Substitutions in a minibinder against UPF0102 protein A2365_01075

The binder covers a surface of UPF0102 protein A2365_01075, from the Parcubacteria group, where a strand and the loop after it lie beside a helix. The patch mixes aromatic side chains with positively charged ones.

Target sequence: MDGKKKKNNKKLGKIGEEMAEDFLKKKGYDVVDRNFRTKWGEIDLVCRKKDVIIFVEVKTRIGEKFGLPEDAFNKDKMFRLRRNADAYMAFNAKQFSSYKIEGVCIVMDERELDRARRIDHYEDLN

The starting design is a helical minibinder of 79 residues: MYEGLTPEERAIAEEGDFAAVIGLAIAVNRRAKEIGADEETRRRLKAVLREMFSTPITTLEEFLDFAERLLKILKEAEQ

Folding the sequences together gives this model.
């Protein structure tokens, strides 16, 4: 029986979010907010590119075992992300601006959990 | 608050709660812009809005308490 900590981890999620930030900055995104929380959920990263606000969900996983990012971006998750995006826009007085929802999946190396094997970017989730 | 509701009734109630809180936030931010609220006033408004977005609101009285707190800040800023 593997009693190993597969679940984990706030540390792994934080590392993955930092990797997603660096990746997005290299693609010309400005990261303007992090971990926006409400009673309706959380948005991992809030970015801007030109005049568009971009909400990014970050998924971190170990190895290729779960090669399908669709679970992170299924219909129910997208509904919650959209609701939290609307909340963010209202909170920051931007309800009349356009926004996009994107996803970043960080696939971590199984041996070196501070290294990404691959980063997948999904630019059209709304 | 949502106990005893069918899934459909629960979805309607949850959307109504969301809409009320978001509508108040929009109105408050619009008013702050109209009066030219300074940074301190905007910070105070955001603190109350953050609490409201983080707190379960189960009664009209709870909602109105948040609204009164926000309006007081706006009124003080106009003086």
């Amino acid at each position: 029986m593997d009693g190993k900590k597969k679940k984990n981890n706030k540390k792994l999620g934080k590392i993955g979010e930092e990797m997603a930030e660096d990746f997005l900055k290299k693609k010309g995104y400005d990261v303007v907010d992090r971990n926006f929380r409400t009673k309706w959920g959380e948005i991992d990263l809030v970015c801007r590119k030109k005049d568009v606000i971009i909400f990014v969900e970050v998924k971190t996983r170990i190895g290729e075992k779960f090669g399908l990012p669709e679970d992170a971006f299924n219909k129910d998750k997208m509904f919650r992300l959209r609701r939290n995006a609307d909340a963010y826009m209202a909170f920051n007085a931007k309800q009349f601006s356009s926004y996009k929802i994107e996803g970043v999946c960080i696939v971590m190396d199984e041996r070196e959990l501070d290294r990404a094997r691959r980063i997948d970017h999904y630019e059209d989730l709304n | 608050m949502y106990e005893g509701l069918t899934p459909e009734e629960r979805a309607i109630a949850e959307e109504g709660d969301f809409a009320a809180v978001i509508g108040l936030a929009i109105a408050v931010n619009r008013r702050a812009k109209e009066i030219g609220a300074d940074e301190e006033t905007r910070r105070r408004l955001k603190a109350v809005l953050r609490e409201m977005f983080s707190t379960p609101i189960t009664t009209l009285e709870e909602f109105l308490d948040f609204a009164e707190r926000l309006l007081k800040i706006l009124k003080e800023a106009e003086q």

All structures and effects on binding are computed with a model, not measured. Each mutant is made from the best design so far, called the incumbent, and is compared with it.

1. Is the combination of V21D, A25E and T55D in the binder harmful or helpful? Very harmful, the model predicts, so the starting design remains the incumbent. In the binder's first helix, V21 rests against the target's W40 and A25 grazes its A90, while T55, in a binder loop, makes a backbone hydrogen bond to target K39. The mutant cannot be placed reliably on the target. Carboxylates are probably costly to bury against nonpolar surface, but no single substitution can be blamed.

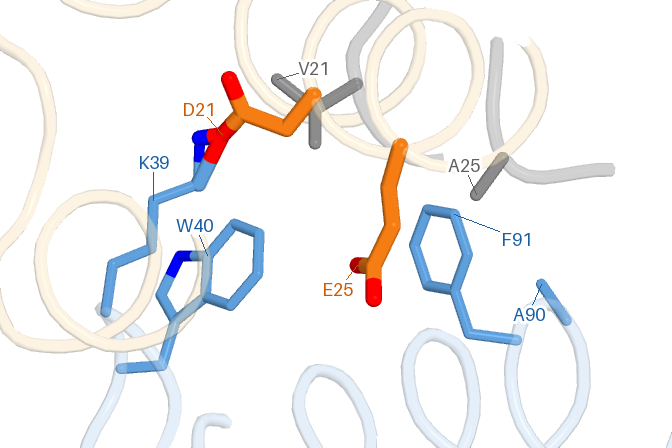
V21D and A25E near target K39, W40, A90 and F91, with old side chains in gray, new ones in orange and target residues in blue. Throughout, dashed lines are the polar contacts of just the one model drawn; the text goes by what most predictions agree on, which may be fewer bonds.

2. What effect do V21M and I22L have on the binder's affinity for the target? Predicted affinity falls sharply, and both are discarded. Binder V21 and I22 lie against target W40, and I22 also meets target A87 and A90. No dependable binding arrangement emerges for the mutant. Both replacements are hydrophobic, so the trouble may lie in their length or branching.

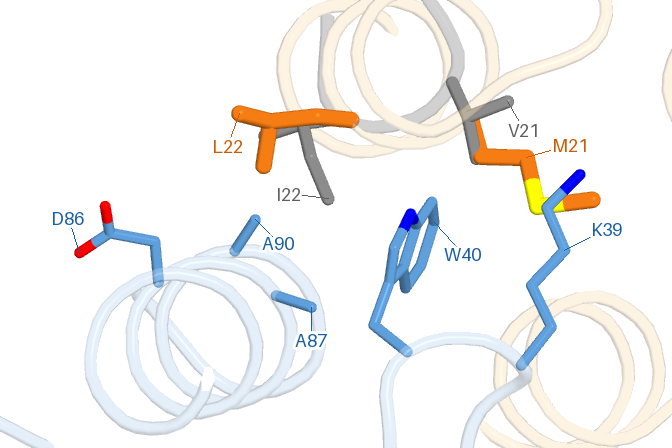
I22L and V21M, shown with target K39, W40, D86, A87 and A90.

3. Does S54Y strengthen the binder's hold on the target? No, modelled binding gets much weaker, and the incumbent stays. S54, in the binder's second helix, only brushes target R37 and K39, yet with tyrosine there the whole binder's placement becomes uncertain. So light a contact hardly explains the loss; perhaps the large ring lacks room beside the target strand.

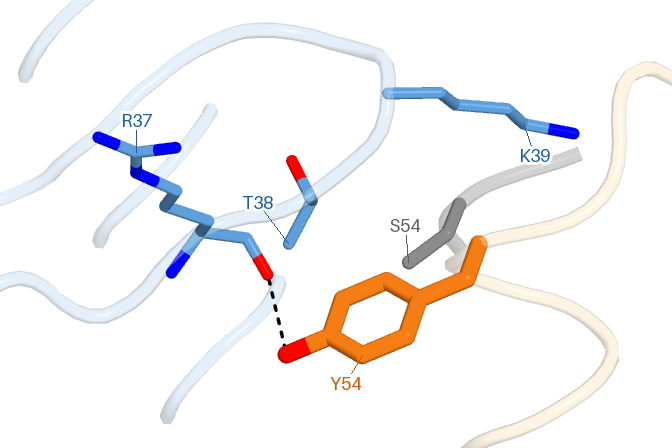
S54Y beside target R37, T38 and K39.

4. Is L49A harmful or helpful? Harmful, according to the prediction, so leucine is retained. L49 extends from the binder's second helix onto the ring of target F91, and the alanine mutant has no convincing fit to the target. A lone methyl group probably leaves part of that ring uncovered.

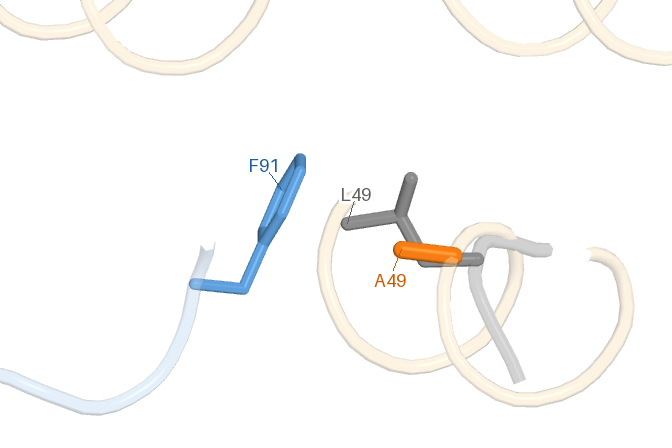
L49A next to target F91.

5. Evaluate the effect of S54D and D65E on affinity. Predicted affinity increases, and this mutant becomes the incumbent. Binder D54 stays in light contact with target R37 and K39 and now skims T38, while position 65, in the third helix, has no lasting contact before or after. Nearby, binder R50 gains a hydrogen bond to the backbone of target R37. An acidic residue plausibly suits this basic stretch, although the two substitutions are not tested separately.

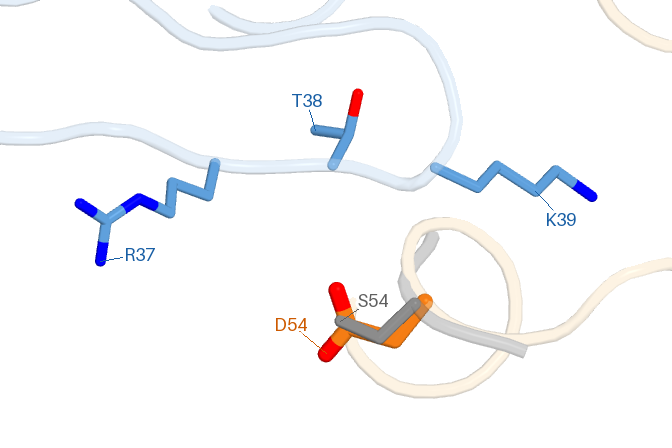
S54D beside target R37, T38 and K39.

6. Do V21A and M52K tighten the binder's grip? No, binding is predicted to get far weaker, and neither is kept. In the incumbent, V21 leans on target W40, and M52, in the second helix, forms a backbone hydrogen bond with target K39. The mutant's contacts cannot be assigned with confidence. Alanine may offer W40 too little, or the new lysine may repel K39.

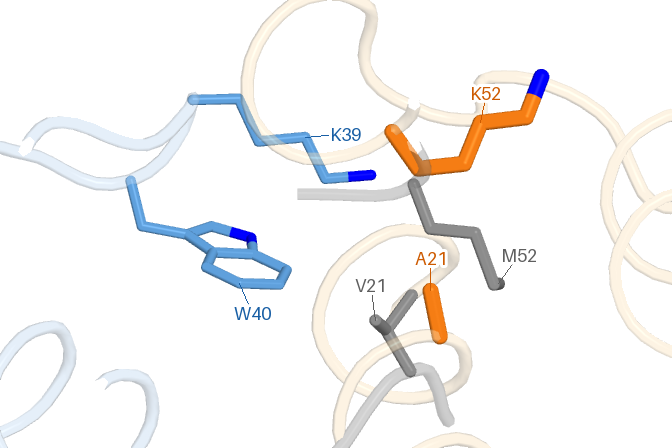
V21A and M52K near target K39 and W40, with the mutant overlaid on the earlier design's pose.

7. Is N29H harmful or helpful? Helpful, by the model's estimate, and it joins the incumbent. N29, in the binder's first helix, hydrogen-bonds to the backbone of target A90 and sits against A93. Histidine preserves these contacts and also bonds to the backbone of target F91. Its ring nitrogens seem well placed for the backbone groups left available at the end of the target helix.

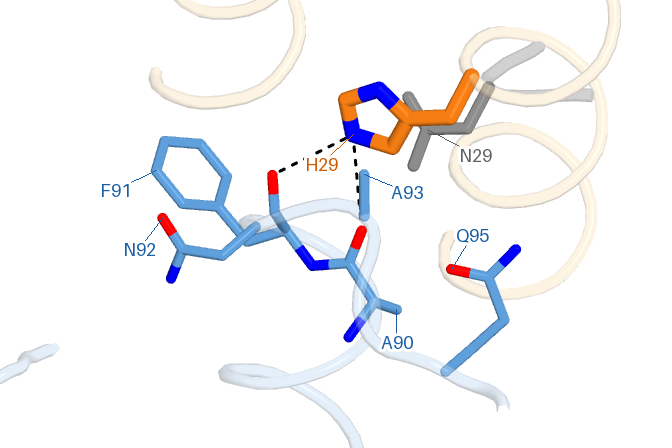
N29H among target A90, F91, N92, A93 and Q95.

8. How do H29F and D54H together affect affinity? Computed affinity drops steeply, so the incumbent keeps H29 and D54. Binder F29 lies against target F91 and A93, but its ring cannot make histidine's hydrogen bonds to the target backbone. Binder H54 contacts target R37 and bonds to its backbone, while binder R50 loses its own bond there and binder F53 picks up target F36. The added packing apparently fails to repay the lost hydrogen bonds and negative charge, though each substitution's share is unknown.

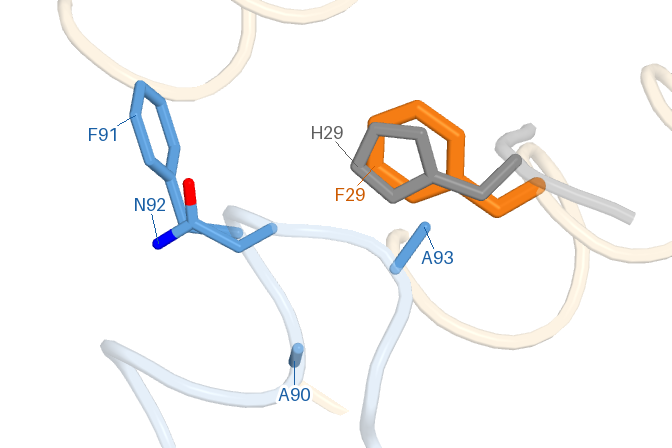
H29F with target A90, F91, N92 and A93.

9. Does E14D strengthen the binder's hold? No, predicted binding stays roughly where it was, and the incumbent is unchanged. E14, in the binder's first helix, forms a salt bridge with target R83 and touches W40. The shorter aspartate keeps the bridge but gives up the W40 contact, while binder D17 gains a hydrogen bond to that tryptophan. The loss and gain may cancel.

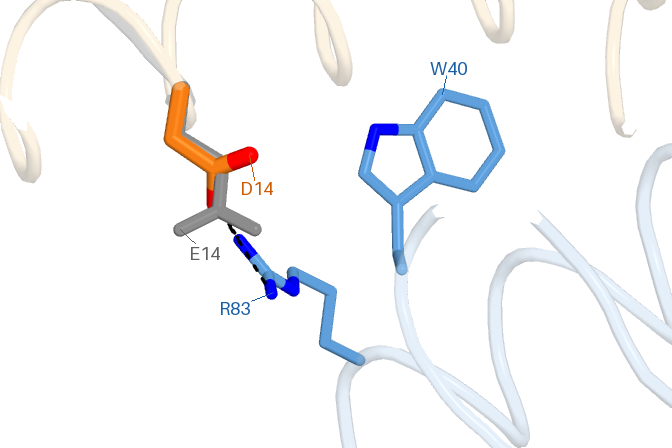
E14D with target W40 and R83.

10. Is K46E harmful or helpful? Harmful, the calculation suggests, and lysine stays. K46, in the binder's second helix, lies along target F91 and hydrogen-bonds to N92. Glutamate still meets F91, but the bond to N92 disappears. The site seems to prefer lysine's long reach and hydrogen-bond-donating tip.

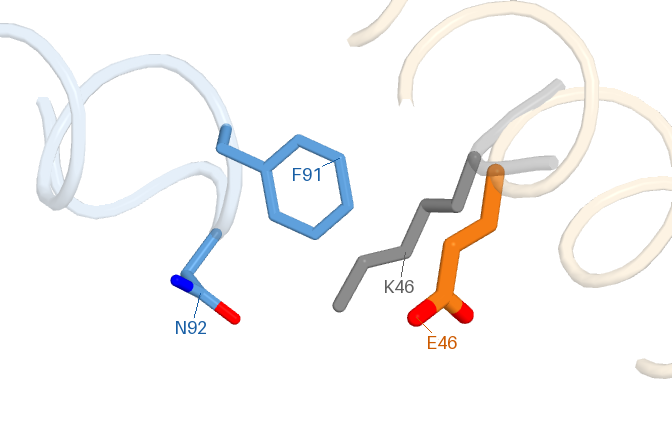
K46E beside target F91 and N92.

11. What happens to affinity when K46E is paired with F53W? Predicted affinity decreases greatly, and the pair is dropped. F53, in the binder's second helix, nestles among target T38, W40, A87 and F91, and its backbone bonds to that of K39. The mutant finds no clear position on the target. Since K46E alone costs less, tryptophan probably adds harm by crowding this pocket.

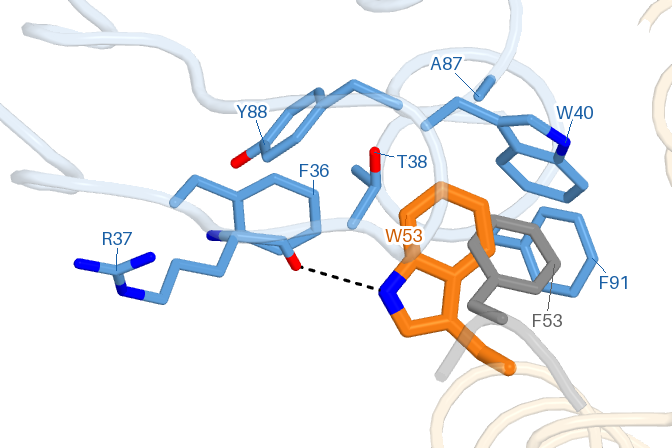
F53W amid target F36, R37, T38, W40, A87, Y88 and F91.

12. Does F53I make the binder hold on more firmly? No, modelled binding weakens greatly, and phenylalanine remains. Isoleucine keeps the backbone bond to target K39 and still touches W40 and F91, but it loses T38 and A87. Binder I22 also comes away from target W40. A short, branched side chain seems unable to fill the space that the flat ring occupies.

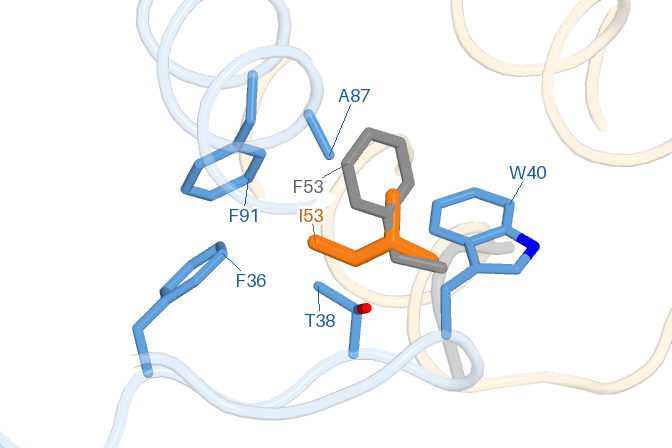
F53I with target F36, T38, W40, A87 and F91.

13. Are F18L and K46V together harmful or helpful? Very harmful in the prediction, and the incumbent stands. F18, in the binder's first helix, fits against target W40, R83 and A87, while binder K46 engages target F91 and N92. The mutant yields no trustworthy complex. Leucine lacks an aromatic face and valine's side chain cannot hydrogen-bond, so either could contribute.

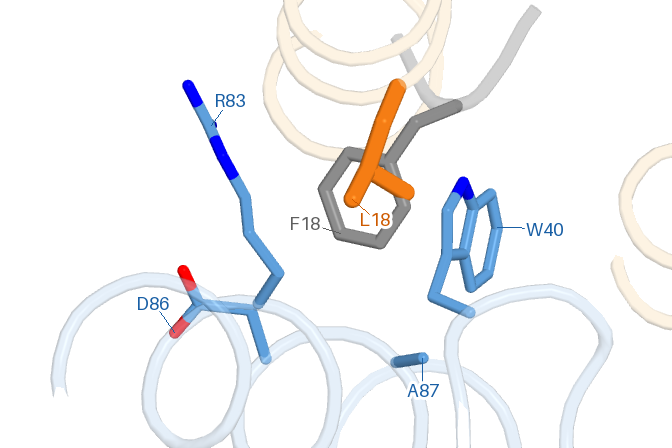
F18L near target W40, R83, D86 and A87.

14. Evaluate the combined effect of I12K, V21S and I22V on affinity. Affinity is predicted to increase, and all three first-helix substitutions pass into the incumbent. Binder S21 keeps valine's contact with target W40 and adds a hydrogen bond to K39, against which binder D17 now settles. Binder V22 loses target W40 and only skims A87 and A90, and position 12 has no stable contact either way. Serine's small hydroxyl may more than repay the lost packing, but its effect is not isolated.

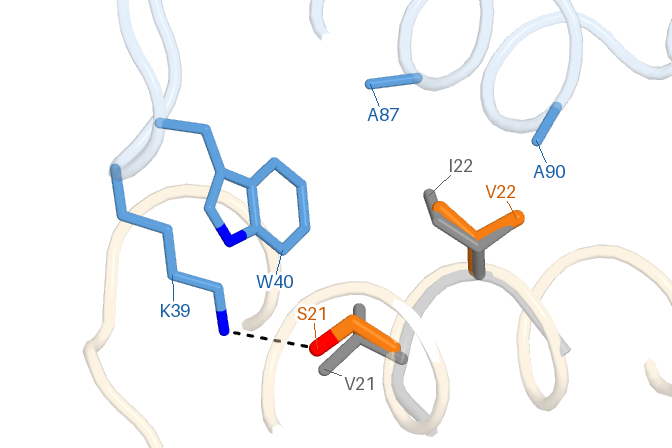
I22V and V21S, shown with target K39, W40, A87 and A90.

15. Does F18N strengthen binding? No, binding is expected to be far weaker, so F18 is kept. With asparagine in place of the ring that meets target W40, R83 and A87, the model cannot settle where the binder sits. A small polar amide is probably a poor substitute for a broad nonpolar face against tryptophan and arginine.

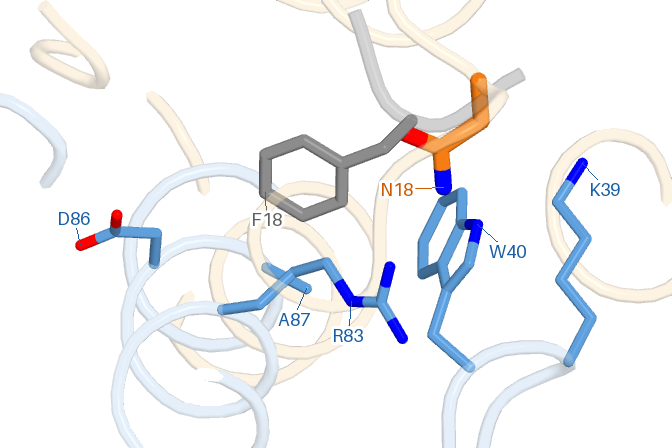
F18N overlaid on the earlier design's pose, with target K39, W40, R83, D86 and A87.

16. Is the pairing of A20G and R50Q harmful or helpful? Severely harmful, as computed, and it is set aside. Binder A20, in the first helix, makes no persistent target contact, whereas R50, in the second, rests on target F91 and bonds to the R37 backbone. The mutant's binding geometry is unresolved. Glutamine may be too short to span those partners, and glycine may loosen its helix.

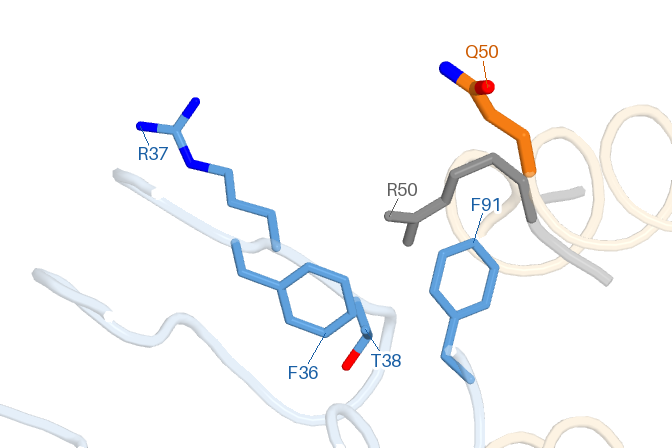
R50Q overlaid on the earlier design's pose, with target F36, R37, T38 and F91.

17. What does F53M do to affinity? Predicted affinity decreases, and the incumbent holds. Methionine keeps target T38, F91 and the K39 backbone bond and reaches F36, but it leaves W40 and A87. Binder H29 also loses its bond to the target's A90 backbone, and binder K46 slips off F91. The flexible chain appears to fill the pocket differently, perhaps shifting the rest of the interface.

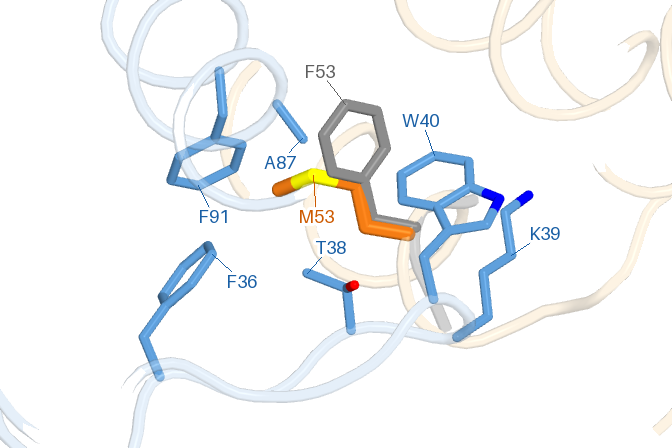
F53M among target F36, T38, K39, W40, A87 and F91.

18. Do T6S and L49I improve the binder's hold? No, computed binding is about the same, and neither is adopted. Position 6, in a binder loop, has no regular contact with the target in either form. Binder I49 covers target F91 as leucine does, and binder V22 gains packing against target W40 and A87 without evident benefit. Set beside L49A, this suggests that hydrophobic bulk matters more at position 49 than exact shape.

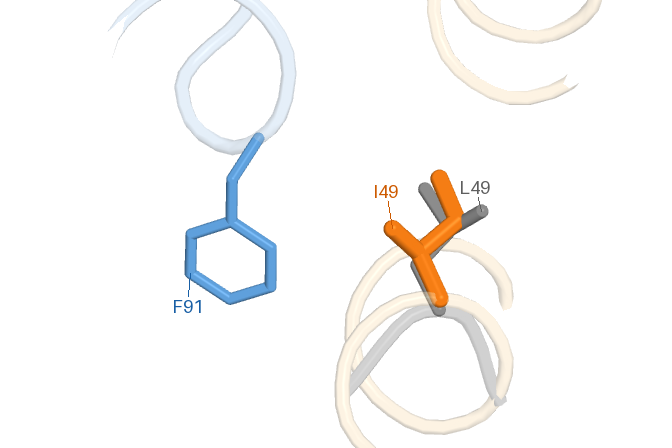
L49I next to target F91.

19. Is G16P harmful or helpful? Neither, as far as the prediction shows, so glycine stays. Position 16, in the binder's first helix, does not consistently touch the target with either residue. Proline often disrupts helices, and the contacts do not explain why it is tolerated here.

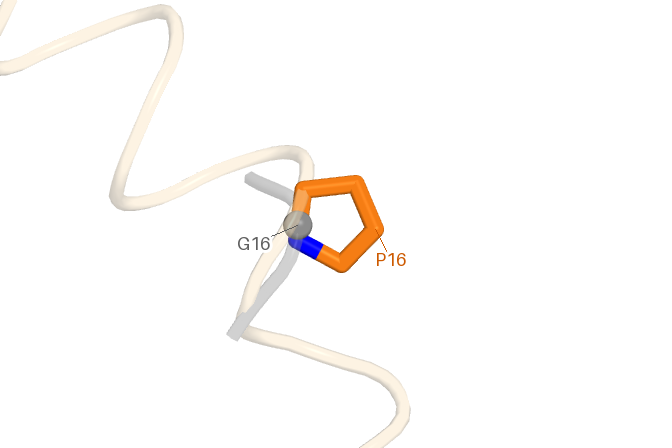
G16P, with no target residue near enough to be drawn.

The best design overall is mutant 14, which carries I12K, V21S, I22V, N29H, S54D and D65E and is predicted to bind far better than the starting design.

Final sequence: MYEGLTPEERAKAEEGDFAASVGLAIAVHRRAKEIGADEETRRRLKAVLREMFDTPITTLEEFLEFAERLLKILKEAEQ

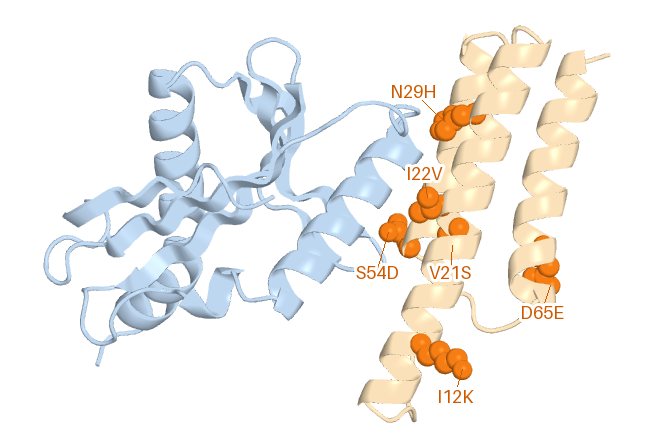
The final complex, with the target in pale blue, the binder in pale orange and side chains that differ from the start as orange spheres.

The predictions favor a binder that covers target W40, A87 and F91 with closely fitted nonpolar side chains. Phenylalanine is preferred at binder positions 18 and 53, and position 49 needs the bulk of leucine or isoleucine. The long side chains of binder K46 and R50 also lie on target F91 while hydrogen-bonding to N92 and the R37 backbone, respectively.

Around that core, the predictions favor specific polar contacts: histidine at binder position 29 for the backbone of target A90 and F91, and either acidic residue at 14 for target R83. Target K39 is held by backbone bonds from binder M52, F53 and T55, a salt bridge from D17 and a hydrogen bond from S21. Serine at 21 and aspartate at 54 look useful, though each arrives with other substitutions.

The modelled results argue against shrinking binder F18 or L49, replacing F53, reversing the charge at 46 or placing tyrosine at 54. On the weaker evidence of combined substitutions, they also discourage acidic residues at 21, 25 and 55, lysine at 52, and the loss of H29 or R50.